# Side-chain recognition at the strand and helix of a HicB-like antitoxin

A glycine stood out in the binding site on this bacterial HicB-like antitoxin domain protein. Set between a proline and the start of a β-strand, it offered its backbone to an antibody Fv with no side chain in the way. Nearby ran a helix ending in acidic residues.

Target sequence: MRTIVIVIERAGKNYSAYAPELPGCIATGSTAAEAEANMRKAVELHLEGMAEDGILTDKTSEVMIRRINVAAR

Starting Fv: VH: QVQLVQSGGEVKKPGASVKVSCKASGYIFISQIISWVRQAPGQGLEWMGWINPYSGRTNYEQKFQGRVTMTTDTSTGTAYMELRSLTSDDTAVYYCARGGQFVVSSDGEYSTFVWGQGTTVTVSS VL: DIQLTQSPDSLAVSLGERATINCKSSQSLYYRSLKVNELAWYQQKPGQPPKLLIYWASTRDSGVPDRFSGSGSGTDFTLTISSLQAEDVAVYYCQQYSRRTETFGGGTKVDIK

A model of the two together, with the target as the first chain:
């Protein structure tokens, strides 16, 4: 079991997902939930491809995401 | 629209350095590597290396190890390739390219590739 | 590292006839999990950057005429132009794009006989 950080962003009328730790691994969807489901598939395929290339390691750098509330207006 | 726009052509003397820029737009800059490829007049395409804009990691072709430095500025979405100790053999068109993506969509999987327009570097005495 | 060998170095074909270009890889480019070969074909005309024709060995890029086709798997790949047009005079390159490195074939110049 691996933890991979993904980012889902609105892209026009659709959603786009990427993983900073996995260059070139992309997914899209008409909803955020669909983009996430497609991204799970994309990540699994990508990690298997990295294993076939002999470049998959036991660990990637851990990425931390935080939401903070700030006064900015 | 995904685009890579490179800096203008340069004329250099032997022994000098050149730094070519490649401005990316229309996609998430840190989501894919940037490769640099050159082509000497009348010759084929020669891969120089890549940089991962997220991690800063590079992989240089052995021929260029020690002479090339690839960097990025994520705040502007720009990649740079600097080649030092130029000789006439370094006269070429230099391209940046964003590597092919593996995109999963509801309609299936596909890939995309993007190339810059090229930067001509001429090394002459 | 992966080496790509293109053949022939040059090819002259009459208008409307078939042109065939081969690319051989020193290592398999097939990914079992992804079910694709990480092999692309490019067309390049003088003074222009390379133009992508085919990715995943056999998938045409958007807008590429269907007279261009790619085939093969593993180590042996072929680009076919089923009916050569005047605008197809160019140099053609194969490329492998594994996550480790990228490699280009030496190029094949296609001319009209």
């Amino acid at each position: 079991m691996r933890t991979i950080v993904i980012v889902i962003e609105r892209a026009g009328k659709n959603y786009s997902a990427y993983a900073p730790e996995l260059p070139g691994c992309i997914a899209t969807g008409s909803t955020a939930a669909e983009a996430e489901a497609n991204m799970r598939k994309a990540v699994e395929l990508h990690l298997e491809g990295m294993a076939e290339d002999g470049i998959l390691t036991d660990k990637t750098s851990e990425v931390m995401i935080r939401r903070i509330n700030v006064a900015a207006r | 629209q995904v685009q890579l726009v490179q800096s203008g052509g340069e004329v250099k003397k032997p022994g000098a350095s050149v730094k070519v820029s490649c401005k990316a737009s229309g996609y998430i800059f840190i989501s894919q590597i940037i490769s640099w490829v050159r082509q000497a007049p009348g010759q084929g395409l020669e891969w120089m290396g890549w940089i991962n804009p997220y991690s800063g990691r590079t992989n240089y072709e052995q021929k260029f190890q020690g002479r090339v430095t690839m960097t990025t500025d994520t705040s502007t979405g720009t990649a740079y390739m600097e080649l030092r100790s130029l000789t006439s053999d370094d006269t070429a068109v230099y391209y940046c390219a964003r590597g092919g993506q593996f995109v999963v969509s509801s309609d299936g999987e596909y890939s995309t590739f993007v190339w810059g327009q090229g930067t001509t570097v001429t090394v002459s005495s | 590292d992966i080496q790509l060998t293109q053949s022939p170095d040059s090819l002259a074909v009459s208008l409307g006839e078939r042109a065939t270009i081969n690319c051989k890889s020193s290592q398999s480019l097939y990914y079992r999990s992804l079910k694709v070969n990480e092999l692309a074909w490019y067309q390049q005309k003088p003074g222009q950057p390379p133009k992508l024709l085919i990715y995943w060995a056999s998938t045409r890029d958007s807008g590429v005429p269907d007279r261009f086709s790619g085939s093969g798997s593993g180590t042996d790949f072929t680009l076919t132009i089923s009916s050569l047009q005047a605008e197809d005079v160019a140099v053609y390159y194969c490329q492998q794009y594994s996550r480790r490195t990228e490699t280009f074939g030496g190029g094949t110049k296609v001319d009209i006989k």

None of these binders was made or assayed, and every structure and outcome was computed. Numbering is sequential along each chain rather than by an antibody convention, and residues without a heavy-chain or light-chain label belong to the target.

The glycine was G24. In the starting model, heavy-chain F102 and V104 of CDR-H3 paired through their backbones with G24, I26 and T28, while CDR-H1 and CDR-H2 covered Y18, P20 and P23. Light-chain CDR-L1 and CDR-L3 met the stretch from L45 to I55. Each variant was compared with the baseline, the best design up to that point, initially the starting Fv.

## Heavy-chain Q32K + Y54L, light-chain S98L + R100I

Heavy-chain Q32K + Y54L with light-chain S98L + R100I was far inferior by the score. Heavy-chain Q32 had rested on P23 and G24, and heavy-chain Y54 on P20. Light-chain S98 had grazed D53, while light-chain R100 had touched I55 and hydrogen-bonded to the D53 and G54 backbone. The variant had no reliable pose, and no single replacement could be blamed.

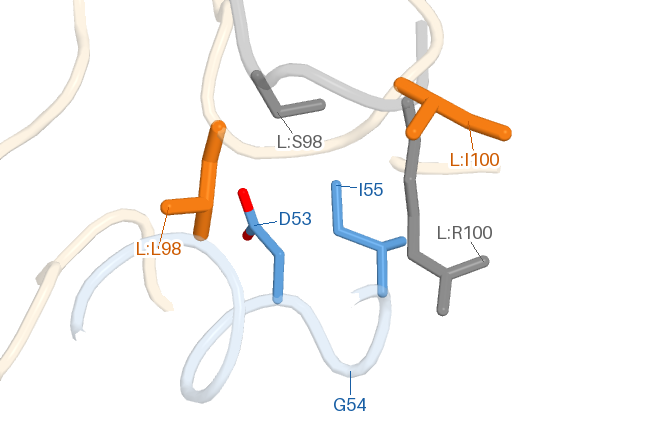
Light-chain R100I and S98L laid onto the baseline pose near D53, G54 and I55, with old side chains gray, new ones orange and target residues blue. In every panel, a dashed line is a polar contact in that particular model; some don't hold up in repeat predictions, and the text doesn't count them.

## Light-chain R99Y

With light-chain R99Y, predicted affinity fell sharply. The CDR-L3 arginine had lain against M50 and I55, and with tyrosine no dependable binding mode emerged. A rigid, neutral ring may have been a poor substitute for a flexible cation so near the acidic helix end.

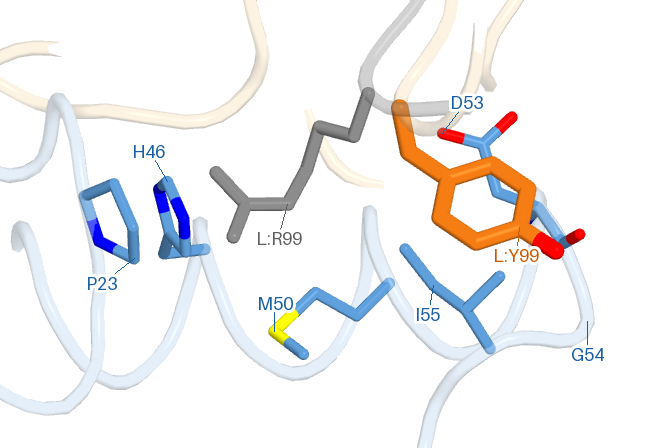
Light-chain R99Y laid onto the baseline pose near M50, D53 and I55.

## Heavy-chain V103I

Heavy-chain V103I left predicted affinity essentially unchanged, and the baseline stayed. Isoleucine leaned on I26 just as valine had. Both are hydrophobic, β-branched residues suited to strands, and the extra carbon apparently added nothing useful.

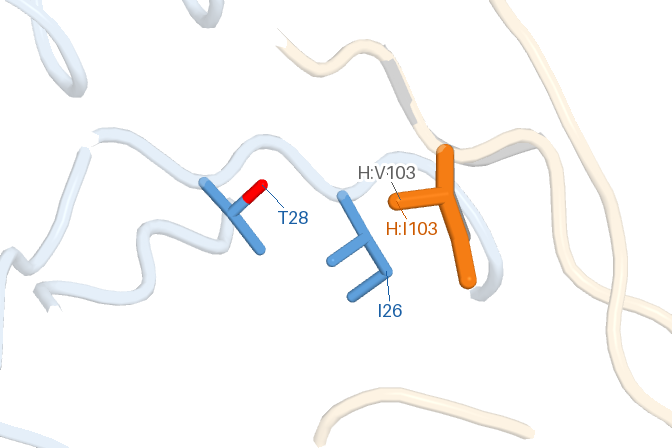
Heavy-chain V103I beside I26 and T28.

## Heavy-chain V103D

Heavy-chain V103D proved far inferior by the score. Aspartate still touched I26, but neighbouring heavy-chain V104 lost its backbone bonds to I26 and T28, and heavy-chain Q32 left G24. Heavy-chain S105 gained a hydrogen bond to T28. Aspartate is charged and forms strands poorly, so it probably loosened the pairing that valine and isoleucine supported.

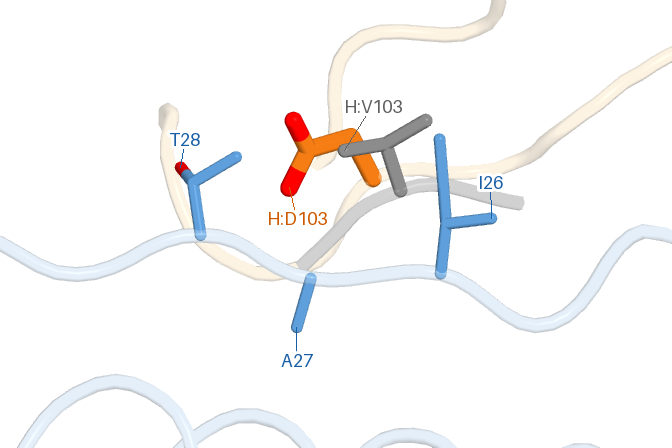
Heavy-chain V103D beside I26, A27 and T28.

## Heavy-chain S106R

Predicted affinity fell steeply with heavy-chain S106R. The CDR-H3 serine had hydrogen-bonded to E34 and N38. Arginine might seem a natural partner for E34, yet the complex could no longer be modelled with confidence, perhaps because the side chain was too long for the space.

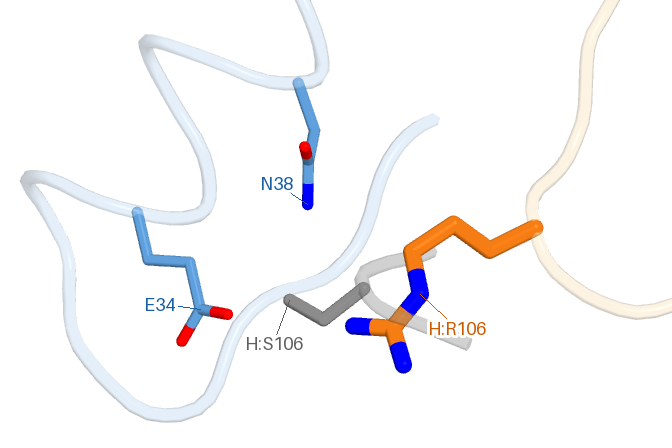
Heavy-chain S106R laid onto the baseline pose near E34 and N38.

## Heavy-chain N52K, light-chain Y30F + S33G + R100N

Combining heavy-chain N52K with light-chain Y30F + S33G + R100N made predicted affinity fall a long way, and left the pose uncertain. Heavy-chain N52 had only brushed P23, and light-chain Y30 had no stable contact. Light-chain S33, however, had hydrogen-bonded to G49 and E52, and light-chain R100 to the D53 and G54 backbone. Disturbing these bonds was a plausible cause, though it was not isolated.

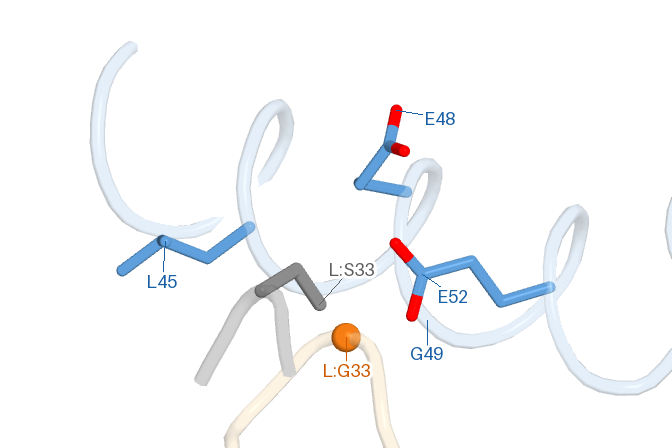
Light-chain S33G near E48, G49 and E52.

## Light-chain R99L

Light-chain R99L was plainly inferior by the score. Leucine kept M50, reached G49 and made a backbone hydrogen bond to D53, but gave up I55. Elsewhere, the salt bridge from heavy-chain E109 to K41 disappeared. As with tyrosine, hydrophobic bulk seemed unable to replace arginine's reach and charge.

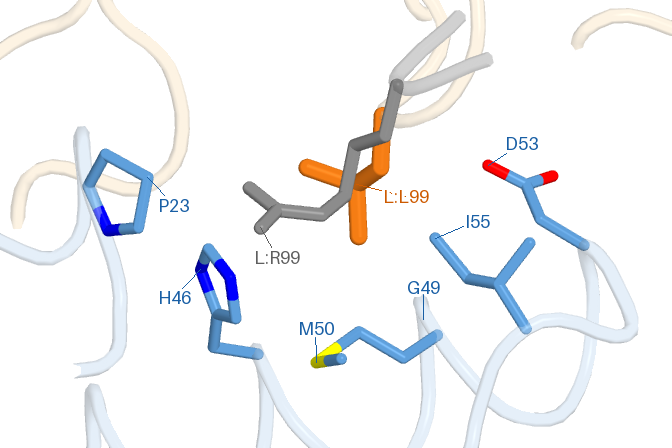
Light-chain R99L among G49, M50, D53 and I55.

## Heavy-chain S106D

With heavy-chain S106D, predicted affinity rose, and the variant became the baseline. Aspartate kept the hydrogen bond to N38 and added one to the S30 backbone, although serine's bond to E34 gave way to a close approach of like charges. Set beside the arginine result, this suggested that a short hydrogen-bond acceptor mattered more here than charge complementarity.

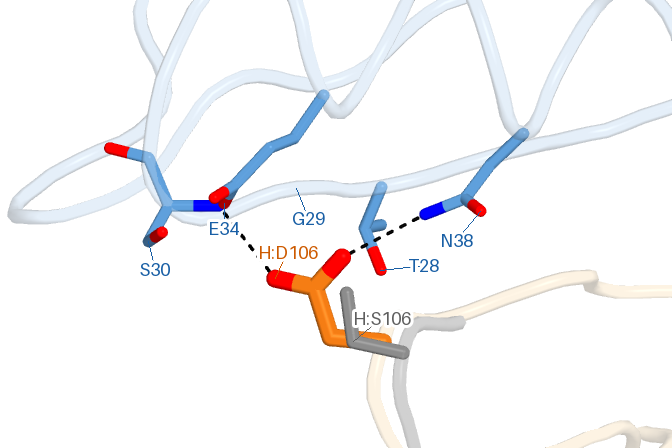
Heavy-chain S106D near S30, E34 and N38.

## Heavy-chain F102Q

Heavy-chain F102Q brought a large fall in predicted affinity. Glutamine preserved the backbone pairing with G24 and I26 but not the ring's contact with L45, and heavy-chain Q32 lost a hydrogen bond to G24. A polar amide was probably ill suited to this largely nonpolar spot between strand and helix.

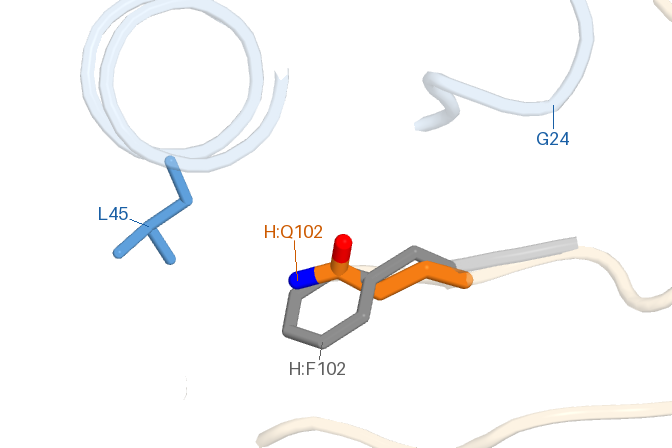
Heavy-chain F102Q between G24 and L45.

## Light-chain S33Y

By the score, light-chain S33Y was much inferior. Tyrosine spread over E48, G49 and E52 and still hydrogen-bonded to E52, but serine's backbone bond to that residue was lost. Light-chain R32 gained a salt bridge to E52, whereas light-chain Y31 lost its hold on E52 and D53. The large ring appeared to unsettle CDR-L1.

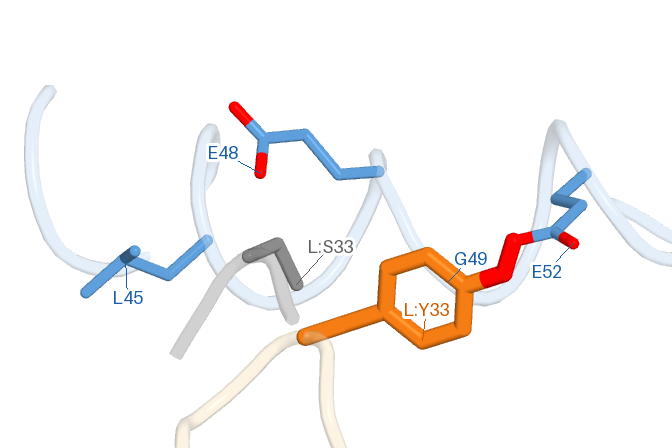
Light-chain S33Y against E48, G49 and E52.

## Heavy-chain E109I

Heavy-chain E109I was superior by the score and joined heavy-chain S106D in the baseline. This CDR-H3 glutamate had formed a salt bridge with K41, whereas isoleucine merely skimmed K41 and L45. Heavy-chain F102 gained contact with A42, heavy-chain N52 settled on P23, and heavy-chain Q32 moved from G24 to I26, which heavy-chain Q101 released. The salt bridge was dispensable, and any benefit may have come indirectly through this repacking.

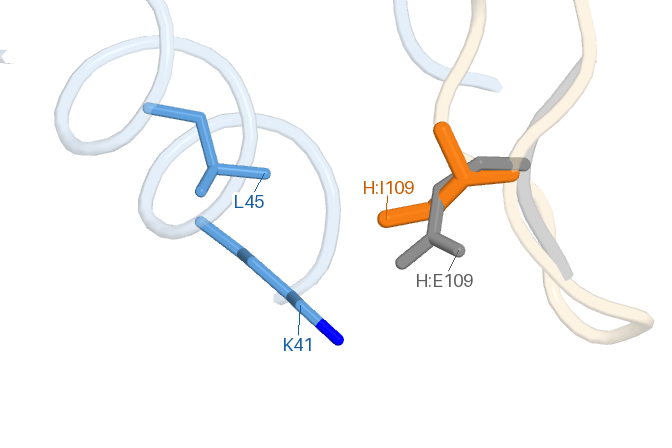
Heavy-chain E109I near K41 and L45.

## Heavy-chain S105R

Predicted affinity fell markedly with heavy-chain S105R. Like serine, arginine made only glancing contact with T28 and N38, but the pose shifted. Heavy-chain D106 left G29, and light-chain S33 lost a hydrogen bond to E52. The local contacts did not explain this disturbance.

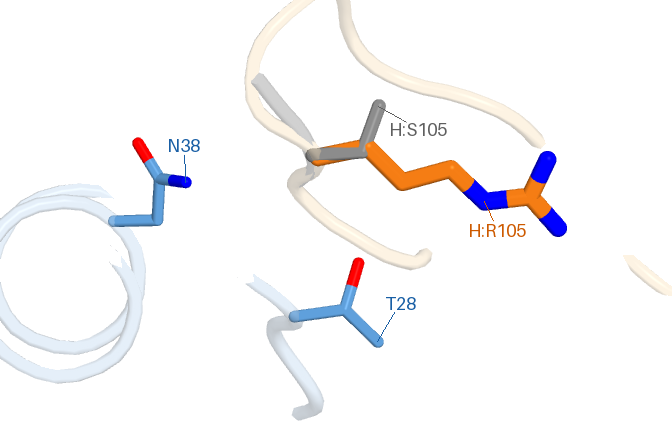
Heavy-chain S105R near T28 and N38.

## Heavy-chain Y54A + F102Y, light-chain S33T + R99Y

Heavy-chain Y54A + F102Y together with light-chain S33T + R99Y was greatly inferior by the score. Heavy-chain Y102 bonded to the I26 backbone but lacked phenylalanine's packing on A42, L45 and H46, while heavy-chain A54 still touched P20. Light-chain T33 kept the bonds to E52, and light-chain Y99 covered H46, G49, M50 and D53, where arginine had only grazed D53. That tyrosine had fared badly alone, but its share here was unknown.

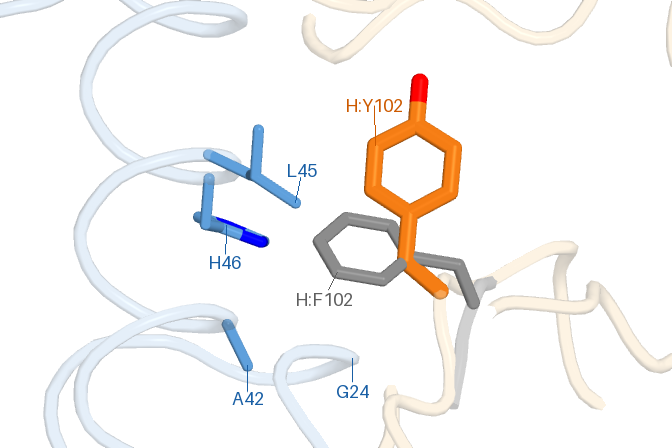
Heavy-chain F102Y near G24, A42, L45 and H46.

## Light-chain Y31N

Light-chain Y31N caused predicted affinity to fall heavily. Tyrosine had lain across E52 and D53 and hydrogen-bonded to D53, while asparagine scarcely reached E52. New contacts from heavy-chain V103 to A27 and heavy-chain V104 to K41 did not compensate. Asparagine was probably too short to engage the acidic pair.

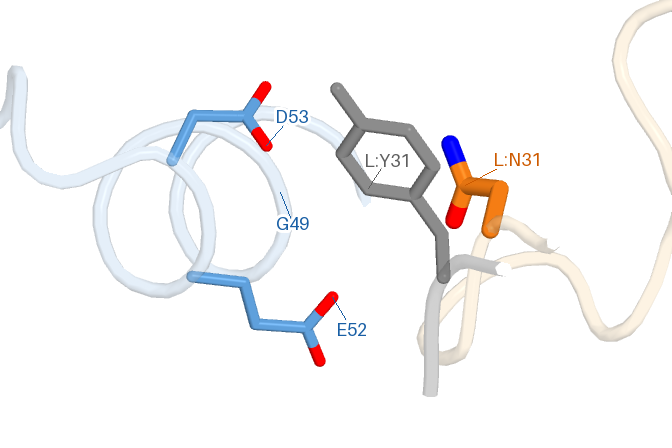
Light-chain Y31N near G49, E52 and D53.

## Heavy-chain Y54V + F102Y, light-chain Y30N + L34F

The variant carrying heavy-chain Y54V + F102Y and light-chain Y30N + L34F was far inferior by the score. Heavy-chain Y102 hydrogen-bonded to G24, I26, A42 and H46, though it no longer packed against L45. Heavy-chain V54, light-chain N30 and light-chain F34 kept their predecessors' contacts with P20, E52 and L45, respectively. Heavy-chain Q32 left I26, and light-chain R32 lost packing on E52. Burying a hydroxyl may have been costly despite its bonds, but the cause remained unresolved.

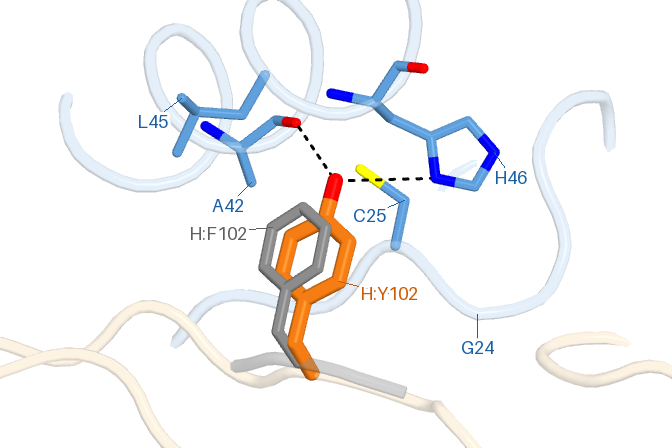
Heavy-chain F102Y among G24, C25, A42, L45 and H46.

## Heavy-chain S31K + Y54H + D106W, light-chain R32F

With heavy-chain S31K + Y54H + D106W and light-chain R32F, predicted affinity fell severely, and no trustworthy pose remained. Heavy-chain S31 had met Y18 and G24, and heavy-chain Y54 had met P20. Tryptophan could not mimic the acceptor role of heavy-chain D106 at S30 and N38, nor phenylalanine the salt bridge from light-chain R32 to E52. Either loss could have contributed.

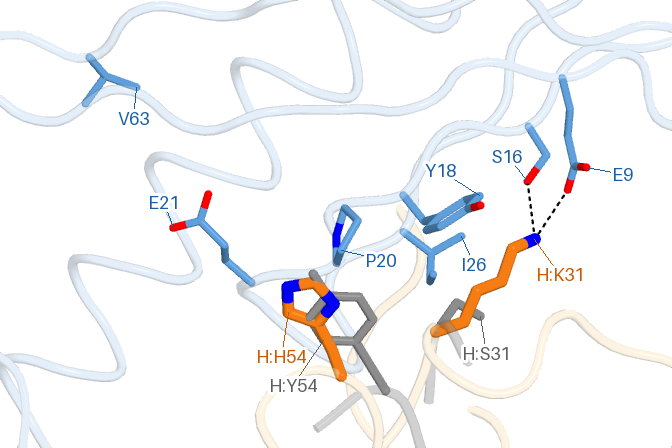
Heavy-chain S31K and Y54H near Y18, P20, E21 and I26.

## Heavy-chain I28S + Q32S + F102L, light-chain Y31K

Heavy-chain I28S + Q32S + F102L with light-chain Y31K was superior by the score, and all were carried into the baseline. Heavy-chain S28 stayed on Y18 and added a hydrogen bond to E9. Heavy-chain S32 withdrew from I26, which heavy-chain Q101 regained. Heavy-chain L102 paired with the G24 and I26 backbone without phenylalanine's helix contacts, so these were not essential. Light-chain K31 kept E52 and exchanged tyrosine's hydrogen bond to D53 for a salt bridge. The new polar partnerships could have helped, but credit belonged to the set.

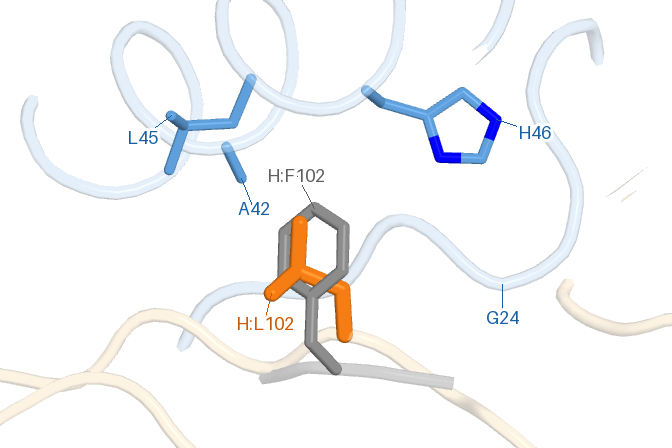
Heavy-chain F102L near G24, A42, L45 and H46.

## Heavy-chain I30Y + S31W + Q101S, light-chain K31N

Predicted affinity fell clearly with heavy-chain I30Y + S31W + Q101S and light-chain K31N. Heavy-chain W31 extended beyond Y18 to S16 and I26, but heavy-chain Y30 lost P20, heavy-chain S101 lost I26, and heavy-chain S28 lost its bond to E9. Light-chain N31 forfeited the D53 salt bridge and made no lasting contact. That echoed the earlier asparagine result, although the replacements could not be separated.

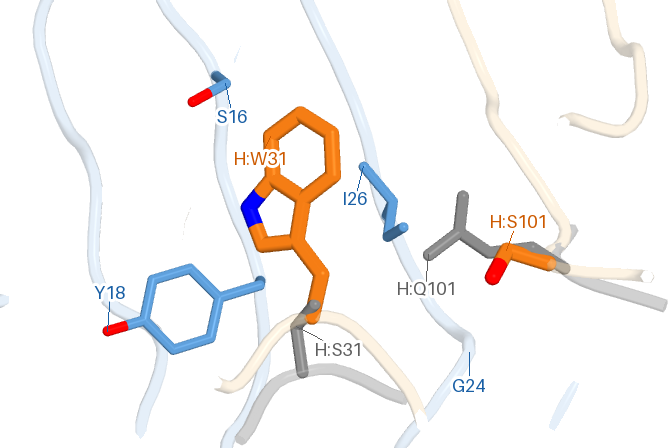
Heavy-chain S31W and Q101S near S16, Y18, G24 and I26.

## The resulting design

The best design overall carried heavy-chain I28S + Q32S + F102L + S106D + E109I and light-chain Y31K. It was far superior to the starting Fv by the score, and its interface was predicted with confidence.

Final Fv: VH: QVQLVQSGGEVKKPGASVKVSCKASGYSFISSIISWVRQAPGQGLEWMGWINPYSGRTNYEQKFQGRVTMTTDTSTGTAYMELRSLTSDDTAVYYCARGGQLVVSDDGIYSTFVWGQGTTVTVSS VL: DIQLTQSPDSLAVSLGERATINCKSSQSLYKRSLKVNELAWYQQKPGQPPKLLIYWASTRDSGVPDRFSGSGSGTDFTLTISSLQAEDVAVYYCQQYSRRTETFGGGTKVDIK

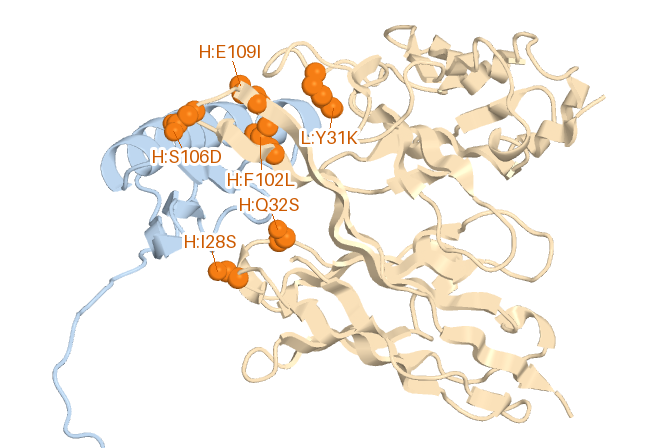
The whole final complex, with the target pale blue, the binder pale orange and side chains that differ from the start as orange spheres.

## What the predictions favored

Along the strand, the predictions favored backbone pairing of heavy-chain positions 102 and 104 with G24, I26 and T28. Heavy-chain 102 suited phenylalanine or, in combination, leucine, and heavy-chain 103 suited valine or isoleucine. Heavy-chain 106 did best with a short acceptor facing S30 and N38, and heavy-chain 109 did better with isoleucine than with a salt bridge to K41. Heavy-chain S28, I30, S31 and Y54 covered the patch around E9, Y18 and P20, though none was tested alone.

At the acidic helix end, the predictions favored long side chains able to bond to E52 and D53: tyrosine or lysine at light-chain 31, with arginine retained at light-chain 32, 99 and 100. Light-chain 33 was best left as a small serine.

They disfavored glutamine at heavy-chain 102, aspartate at heavy-chain 103 and arginine at heavy-chain 105 or 106, as well as asparagine at light-chain 31, tyrosine at light-chain 33, and leucine or tyrosine at light-chain 99. Additional contacts were of little predicted value when they came at the expense of the strand pairing or the hold on E52 and D53.